A surface that mixes carboxylates with hydrophobic side chains poses a chemical dilemma: a binder must compensate the charges it removes from water while also covering the nonpolar groups beside them. The ribosomal silencing factor RsfS from a Tissierellia bacterium presents such a surface across its strands, loops and helices, and the binder here is an antibody Fv. All structures and changes in binding described below are predicted, and none is measured.

The target sequence is: MNSNDIARLMMKKLKERQGEDLLAYDISTASLGADVLVIATGRNTRHASALADELAELGRDSGLTLASREGRASGGWILLDFESIIVNVLDPQNRDYYALERLWKEYPLLDESSQY

The starting Fv is: VH: QVQLQQSDAELVKPGASVKISCKASGYTFTNRAYHWVKQKPEQGLEWIGYIKLSKGEIKYNEKFKGKATLTADKSSSTAYMQLNSLTSEDSAVYFCKMGRKQYWGQGTTLTVSS VL: DIVMTQSQKFMSTSLGNRVSVTCKASQNGIFEIAWFQQKPGQSPKTLIYSFNWRQSGVPDRFTGSGSGTDFTLTINNVQSEDLAEYFCQQTLYFPLTFGGGTKLEIK

The predicted pose of the binder on its target:
């Protein structure tokens, strides 16, 4: 299963677990080294953490190595580094403040026709 | 723990070619980008290019096109940079740097002397 | 190409002080910034990546910040082992470009 397929599974899991504002960018041409960047919003810090836990498990079950799990001191931004896939799960305040999609808007969405 | 081990220092004549290696350990090689960086004494750092094997992408700084050729061997988790048509301007320390968190190799000193 | 300018080549400080190493990008929107420390005779070491994320094993007295075109590496409570040269790099647009470096001396 390639990075795009695994990221699509992650997006499906996020939707099933009530994640909001789901985006997956194809960043394979960026210097970051990953193929896909996923951005999701949890309703609060506890929900964001639960989403991240689910994705950590899904990534492991899909054969990815979780290279790191990183968090801001506030607990409202969790980053999962699966090497080929970078996942960002934020609470609503941090999602709006950092507006990560502004950085990556020049890169195509993984599935522009997909409803997430 | 991620470690990048580069090949030993090289002393070569002008006009020759050299191939510098960067072996990753403690990590699966196929899912990361490897960058190469040049540092001359008392000068800044220059980005040469990167190779990313998951989608077969290689990018070069225009300044180094034709000078550097990037390759990799997935089975040995090793990235390579070949430098061609060497001159004294190519004498430098060359680093590999890997991943989003940007782990650095120890550097390979290249001396091109007539 | 995006030019990264570190206007101060040398800085001098005392133990325990706060010091700020600055880096200016030639255009706005450059939020993929890394900061590296290089001690004499050693390879660079990543302190900060992706703007303000601290590398594993780096003390929390190192922080990255900035807005617009101006980016800062702040070193609080400077220690003797912080004697080094500090480089910024933008990692967003090709070709990737480094600042010229800032050497920190400790009195």
């Amino acid at each position: 299963m390639n990075s795009n397929d695994i990221a699509r599974l992650m997006m499906k899991k996020l939707k099933e677990r009530q994640g909001e504002d789901l985006l997956a960018y194809d960043i394979s041409t960026a210097s970051l080294g990953a193929d896909v960047l996923v951005i999701a919003t949890g309703r609060n810090t506890r929900h964001a953490s639960a989403l991240a836990d689910e994705l950590a498990e899904l990534g492991r079950d899909s054969g990815l190595t979780l290279a790191s799990r990183e968090g801001r001191a506030s607990g409202g931004w969790i980053l999962l580094d699966f090497e080929s896939i970078i996942v960002n799960v934020l609470d609503p305040q941090n999602r709006d403040y950092y507006a990560l999609e502004r950085l990556w808007k020049e890169y195509p969405l993984l599935d522009e026709s997909s409803q997430y | 723990q991620v470690q990048l081990q580069q090949s030993d220092a090289e002393l070569v004549k002008p006009g020759a070619s050299v191939k510098i290696s960067c072996k990753a350990s403690g990590y699966t090689f196929t899912n990361r980008a490897y960058h190469w960086v040049k540092q001359k004494p008392e000068q800044g750092l220059e980005w040469i290019g990167y190779i990313k094997l998951s989608k077969g992408e290689i990018k070069y700084n225009e300044k180094f096109k034709g000078k550097a050729t990037l390759t990799a061997d997935k089975s040995s988790s090793t990235a390579y940079m070949q430098l061609n048509s060497l001159t004294s301007e190519d004498s430098a320390v060359y680093f590999c740097k890997m991943g989003r968190k940007q782990y650095w190799g120890q550097g390979t000193t290249l001396t091109v002397s007539s | 190409d995006i030019v990264m300018t570190q206007s101060q080549k040398f800085m001098s400080t005392s133990l325990g002080n706060r010091v700020s190493v600055t880096c200016k990008a030639s255009q706005n929107g450059i939020f993929e910034i890394a900061w590296f420390q290089q001690k004499p005779g050693q390879s660079p070491k990543t302190l900060i990546y992706s703007f303000n994320w601290r590398q594993s094993g780096v003390p929390d007295r190192f922080t990255g910040s900035g807005s617009g075109t101006d980016f800062t590496l702040t070193i609080n409570n400077v220690q003797s082992e912080d004697l080094a040269e500090y480089f910024c790099q933008q990692t967003l647009y090709f070709p990737l470009t480094f600042g010229g470096g800032t050497k920190l001396e400790i009195k």

Numbering is sequential along each chain. Binder residues carry the label VH or VL, and unlabelled residues belong to the target. Each candidate is built on, and compared with, the best design so far, called the reference.

With VH Ser54Tyr and VL Leu96Phe in place, the binder is predicted to underperform the starting design. VH Ser54 only grazes Asp35, while VL Leu96 rests against Ser31. The candidate has no reliable pose, so crowding by either aromatic ring remains a conjecture.

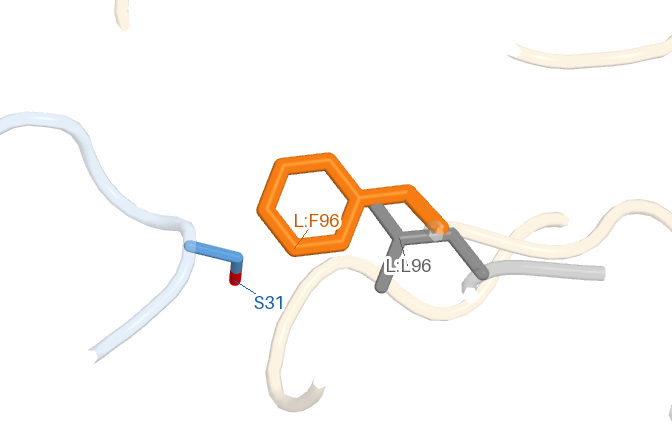
VL Leu96Phe near Ser31, with the old side chain in gray, the new one in orange and target residues in blue. Here and below, any dashes link polar atoms that lie close in one sampled model; only those that persist from model to model count as bonds in the text.

The VH Arg32Asp, VL Phe94Tyr variant seems, in the model, to bind less strongly than the reference. VH Arg32 forms a salt bridge with Glu83, and VL Phe94 lies against Ser31. An aspartate facing Glu83 could be repelled, but the complex is too uncertain to implicate either mutation.

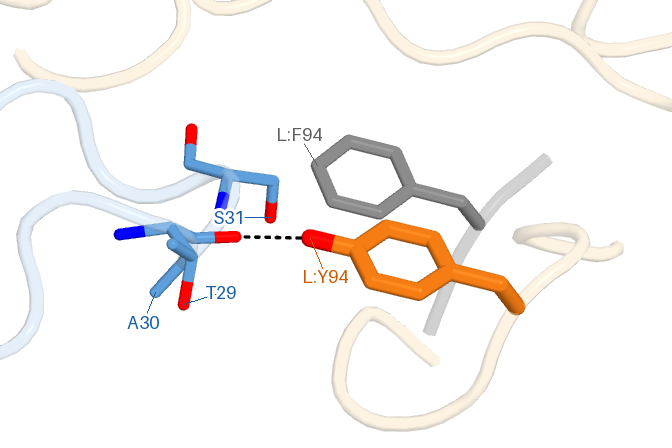
VL Phe94Tyr with Thr29, Ala30 and Ser31.

Following VH Lys52Arg, predicted affinity increases, and the candidate becomes the reference. Arginine retains the salt bridge to Asp35 and the hydrogen bond to the Gly33 backbone, but not that to Ala34. Its broad guanidinium group may suit this loop, although the contacts do not explain the gain, since several are lost elsewhere.

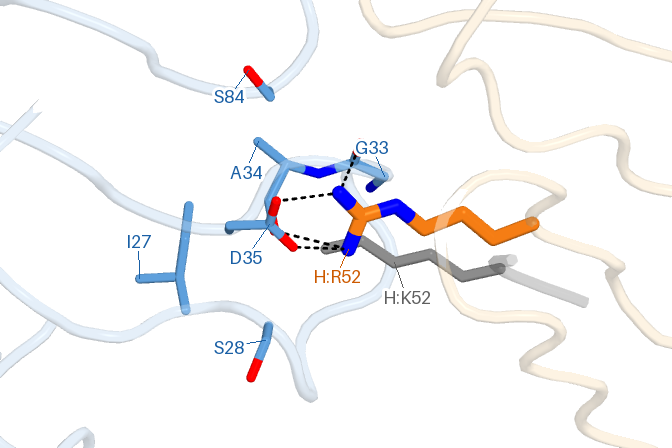
VH Lys52Arg with Gly33, Ala34, Asp35 and nearby target residues.

After VL Phe31Tyr and VL Glu32Leu, the binder is expected to gain affinity, and both are carried forward. VL Tyr31 gives up the phenylalanine's contact with Leu103. The glutamate lay against the target's Leu32 and Trp104, whereas the new leucine only brushes Leu32 and Leu103. Removing a charge from hydrophobic surroundings may be the benefit, though VH Arg100 also shifts, losing its Glu70 salt bridge and gaining backbone hydrogen bonds.

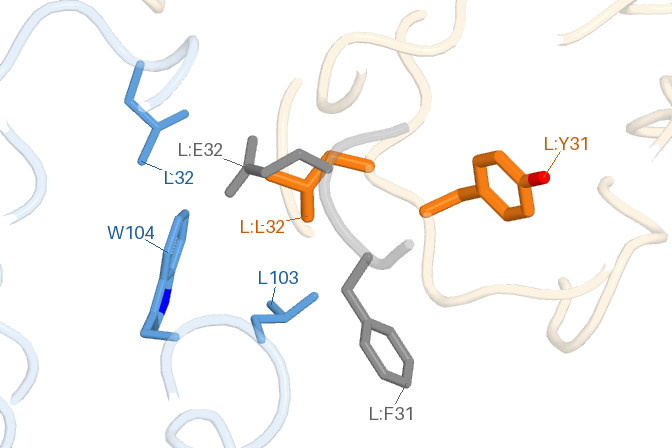
VL Glu32Leu and VL Phe31Tyr with the target's Leu32, Leu103 and Trp104.

With VH Arg32Tyr and VH Arg100Phe, the binder outperforms the reference in the prediction and replaces it. Salt bridges to Glu83 and Asp81 disappear, as do the backbone hydrogen bonds made by VH Arg100. VH Tyr32 still leans on Glu83, and VH Phe100 sits against Leu32, Leu79, Asp81 and Ile86. This largely aliphatic patch plausibly prefers a nonpolar ring to a buried charge, but the two mutations share the credit.

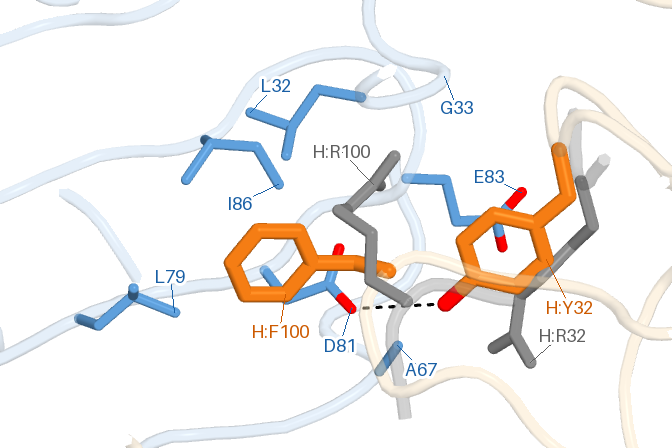
VH Arg100Phe and VH Arg32Tyr with Leu32, Leu79, Asp81, Glu83, Ile86 and their neighbours.

The VH Thr30Asp, VL Leu32Trp variant is computed to bind far less strongly than the reference, and cannot be placed with confidence. In the reference, VH Thr30 hydrogen-bonds to Glu83 and VL Leu32 has settled against Leu103 and Trp104. Repulsion at the former site or excess bulk at the latter could be responsible.

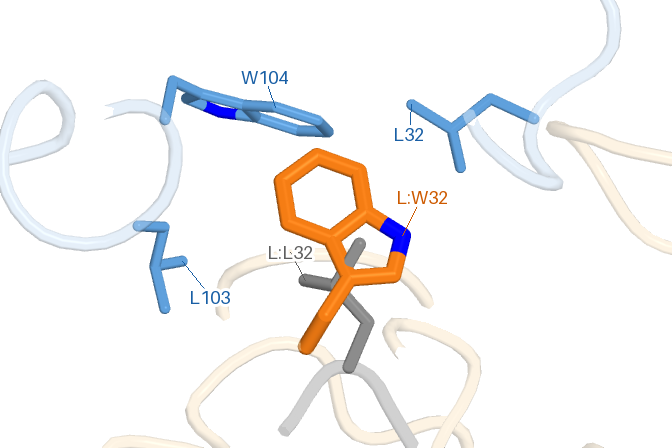
VL Leu32Trp with the target's Leu32, Leu103 and Trp104.

Following VH Phe100Tyr and VL Leu96Pro, modelled affinity falls sharply. The tyrosine keeps Leu32 and Ile86 but loses Leu79 and Asp81, which suggests that the patch accommodates a hydroxyl poorly. The proline still touches Ser31, yet nearby VL Phe94 leaves Ala30 and Ser31, so a distorted CDR-L3 is an equally reasonable explanation.

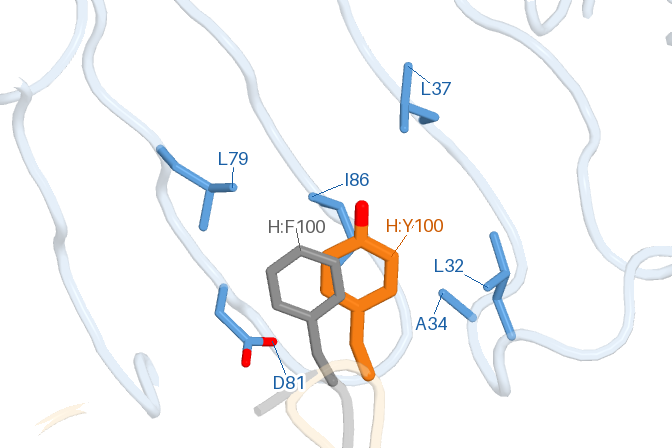
VH Phe100Tyr with Leu32, Leu79, Asp81, Ile86 and their neighbours.

After VH Arg52Ser and VH Lys55Gln, the binder shows a large predicted loss in affinity, and its pose is unresolved. VH Arg52 bonds to the backbones of Ser28 and Ala34 and pairs with Asp35, while VH Lys55 lies along Ser28 and Asp35. Removing both cations probably leaves that carboxylate poorly compensated.

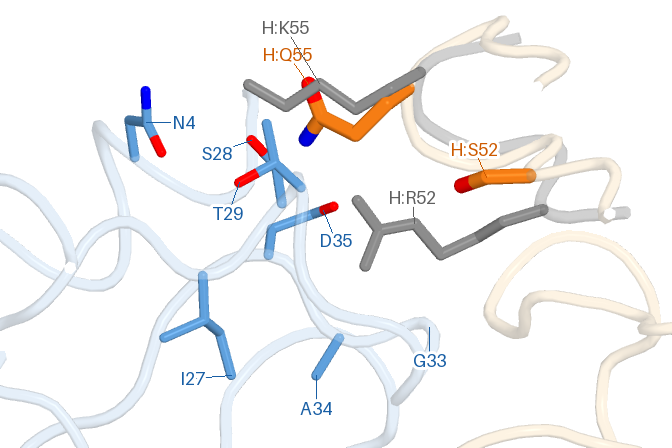
VH Arg52Ser and VH Lys55Gln with Ser28, Gly33, Ala34, Asp35 and nearby target residues.

With VL Ile30Pro and VL Asn52Ile in place, the binder is predicted to surpass the reference, and both mutations are retained. Proline preserves the contacts with Arg102 and Leu103. The asparagine was by now scarcely touching Arg72, whereas isoleucine packs against Arg72, Trp77 and Tyr98, and neighbouring VL Phe51 also reaches Tyr98. Better cover of these aromatics is a likely contribution, though the proline may also help by stiffening its loop.

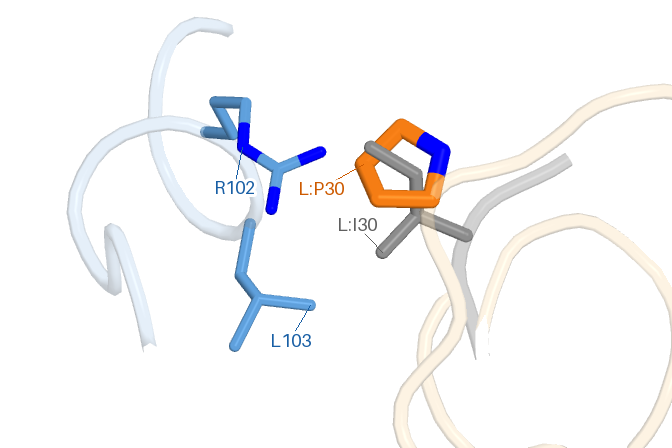
VL Ile30Pro with Arg102 and Leu103.

The VL Tyr31Leu, VL Leu92Ser variant appears in the calculation to bind much less strongly than the reference. VL position 31 is marginal to Leu103 with either side chain. VL Leu92, however, covers Leu103 and Trp104, and serine abandons both, merely skimming Tyr107. The loss of this hydrophobic cover is the more probable cause.

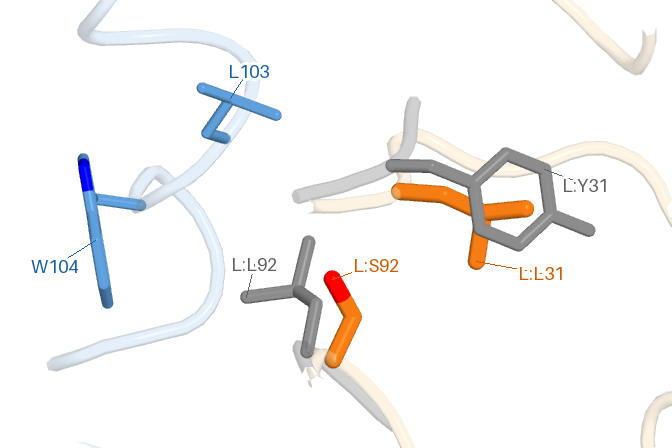
VL Leu92Ser and VL Tyr31Leu with Leu103 and Trp104.

Following VL Tyr31Gly and VL Trp53Phe, computed affinity decreases. The indole spans Glu70, Gly71, Arg72, Trp77 and Leu79, and the smaller phenyl ring no longer reaches Gly71 or Arg72. The patch may need the broader ring. Glycine changes little in direct contact, but could loosen CDR-L1, where VL Pro30 loses Leu103.

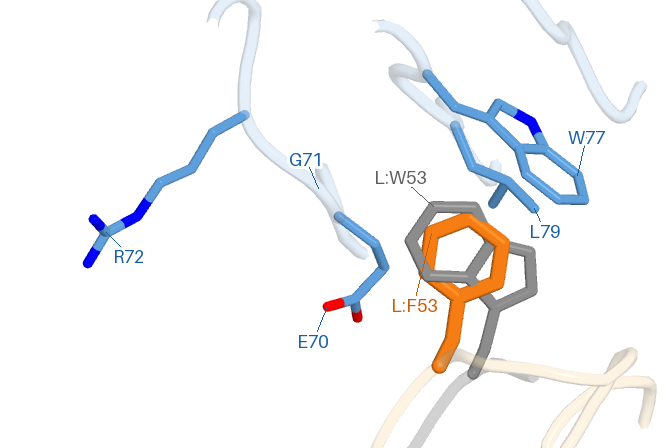
VL Trp53Phe with Glu70, Gly71, Arg72, Trp77 and Leu79.

After VH Ser54Gly and VH Lys101His, the binder is expected to lose affinity relative to the reference. Glycine forfeits only a faint contact with Asp35. Histidine exchanges the lysine's salt bridge with Glu70 for a hydrogen bond to Asp81, and a mostly neutral ring is presumably a poorer partner for these acids.

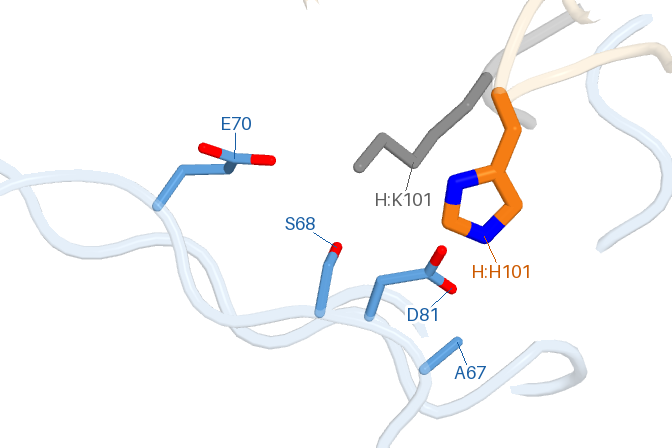
VH Lys101His with Ala67, Ser68, Glu70 and Asp81.

With VH Ala33Arg and VL Leu96Gln, the binder falls short of the reference in the prediction. Where alanine hardly met Gly33, arginine forms a salt bridge with Asp81 and bonds to the Glu83 backbone. Glutamine adds hydrogen bonds to Ser31, which leucine only packed against. However, VH Asn31, VH His35 and VH Tyr50 lose hydrogen bonds, and the new polar contacts may not repay those losses and the cost of desolvation.

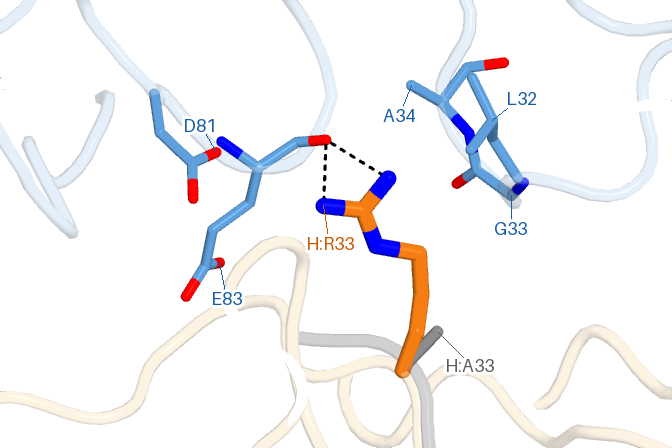
VH Ala33Arg with Gly33, Asp81, Glu83 and their neighbours, the old binder laid onto the new pose.

The VH Tyr32Asn, VH Tyr50Asp variant is predicted to bind more strongly and becomes the reference. The tyrosines hydrogen-bonded to Glu83 and the Ala30 backbone, respectively. Their replacements make only glancing contact, asparagine with Leu32 and Gly33, and aspartate with Ser31. Any benefit is probably indirect: VH Tyr27 now packs against Ala67 and Glu83 and bonds to Asp81, although VH Arg52 withdraws from Gly33 and Ala34.

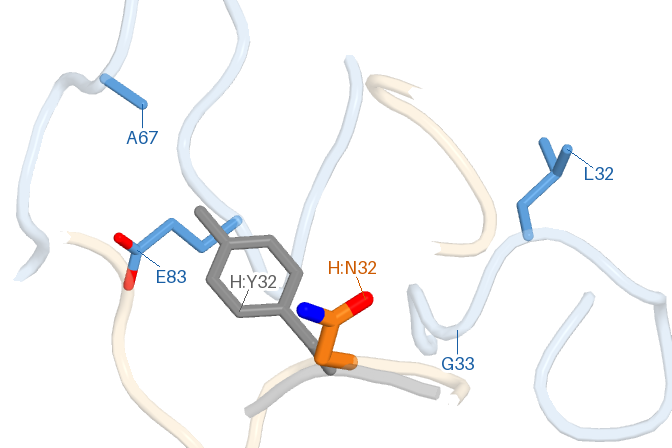
VH Tyr32Asn with Leu32, Gly33, Ala67 and Glu83.

Following VH Asn31Met and VL Ile52Leu, predicted affinity is roughly maintained, and the reference stands. Methionine trades a hydrogen bond to Glu83 for packing that extends to Ser84. Leucine keeps Arg72 and Trp77 and recovers Tyr98, a contact the isoleucine had since lost. The exchanges may be individually neutral or may cancel.

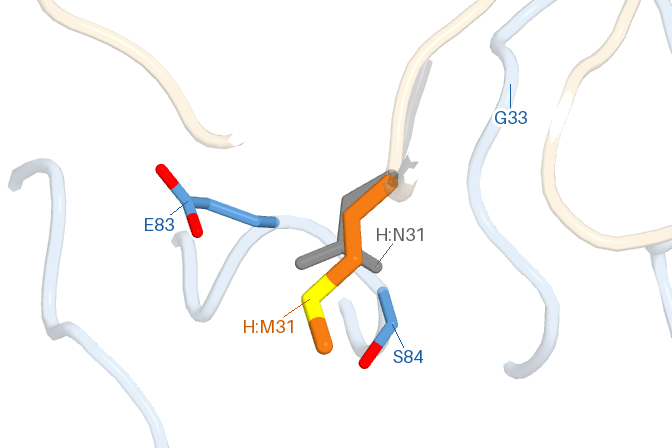
VH Asn31Met with Gly33, Glu83 and Ser84.

After VH Phe100Asp and VL Tyr49Asp, the binder shows a large computed loss in affinity, and no dependable pose emerges. VH Phe100 fills the aliphatic patch beside Asp81, and VL Tyr49 hydrogen-bonds to Glu70. Each mutation would put a carboxylate near a target acid, so repulsion probably compounds the lost packing.

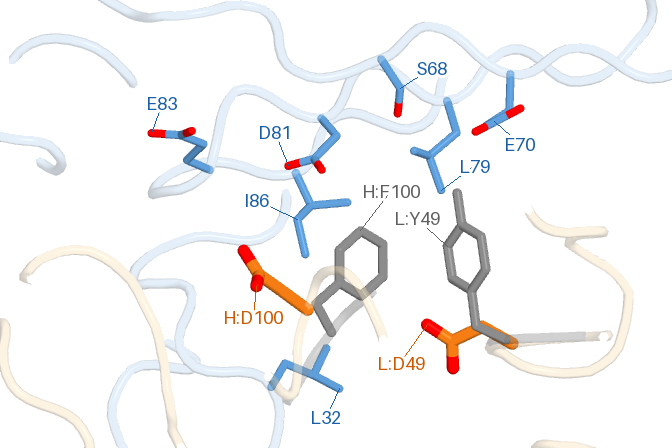
VH Phe100Asp and VL Tyr49Asp with Leu32, Glu70, Leu79, Asp81, Ile86 and their neighbours, the variant laid onto the earlier design's pose.

The best design overall is therefore the one produced by VH Tyr32Asn and VH Tyr50Asp. It also carries VH Lys52Arg, VH Arg100Phe, VL Ile30Pro, VL Phe31Tyr, VL Glu32Leu and VL Asn52Ile. Its interface is modelled with confidence, and it is predicted to bind far better than the starting Fv.

Its sequence is: VH: QVQLQQSDAELVKPGASVKISCKASGYTFTNNAYHWVKQKPEQGLEWIGDIRLSKGEIKYNEKFKGKATLTADKSSSTAYMQLNSLTSEDSAVYFCKMGFKQYWGQGTTLTVSS VL: DIVMTQSQKFMSTSLGNRVSVTCKASQNGPYLIAWFQQKPGQSPKTLIYSFIWRQSGVPDRFTGSGSGTDFTLTINNVQSEDLAEYFCQQTLYFPLTFGGGTKLEIK

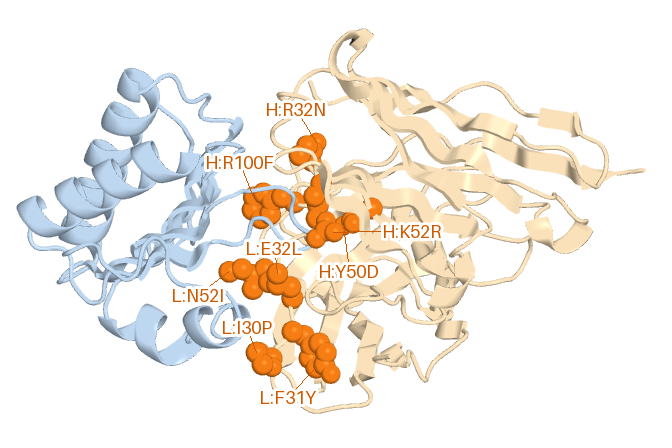
The final complex, with the target in pale blue, the binder in pale orange and side chains that differ from the start as orange spheres.

For this target, the predictions favor well-fitted hydrophobic side chains, though most of the evidence comes from paired mutations. These are phenylalanine at VH 100 against Leu32, Leu79 and Ile86, tryptophan at VL 53 across the strand surface, and leucines at VL 32 and VL 92 over Leu103 and Trp104. A branched aliphatic residue suits VL 52 beside Trp77, and VL Phe94 and VL Leu96 cover Ser31.

Around these contacts, the predictions favor cations and hydrogen-bond donors: VH Arg52 and VH Lys55 along the loop from Ser28 to Asp35, VH Lys101 near Glu70 and Asp81, VL Tyr49 at Glu70, and VH Tyr27 and VH Thr28 at Asp81 and Glu83. They disfavor carboxylates facing the target's acids, polar groups in the hydrophobic patches, smaller side chains at VL 53 or VL 92, and larger rings at VL 32 or VL 96. An added salt bridge does not by itself ensure a predicted gain.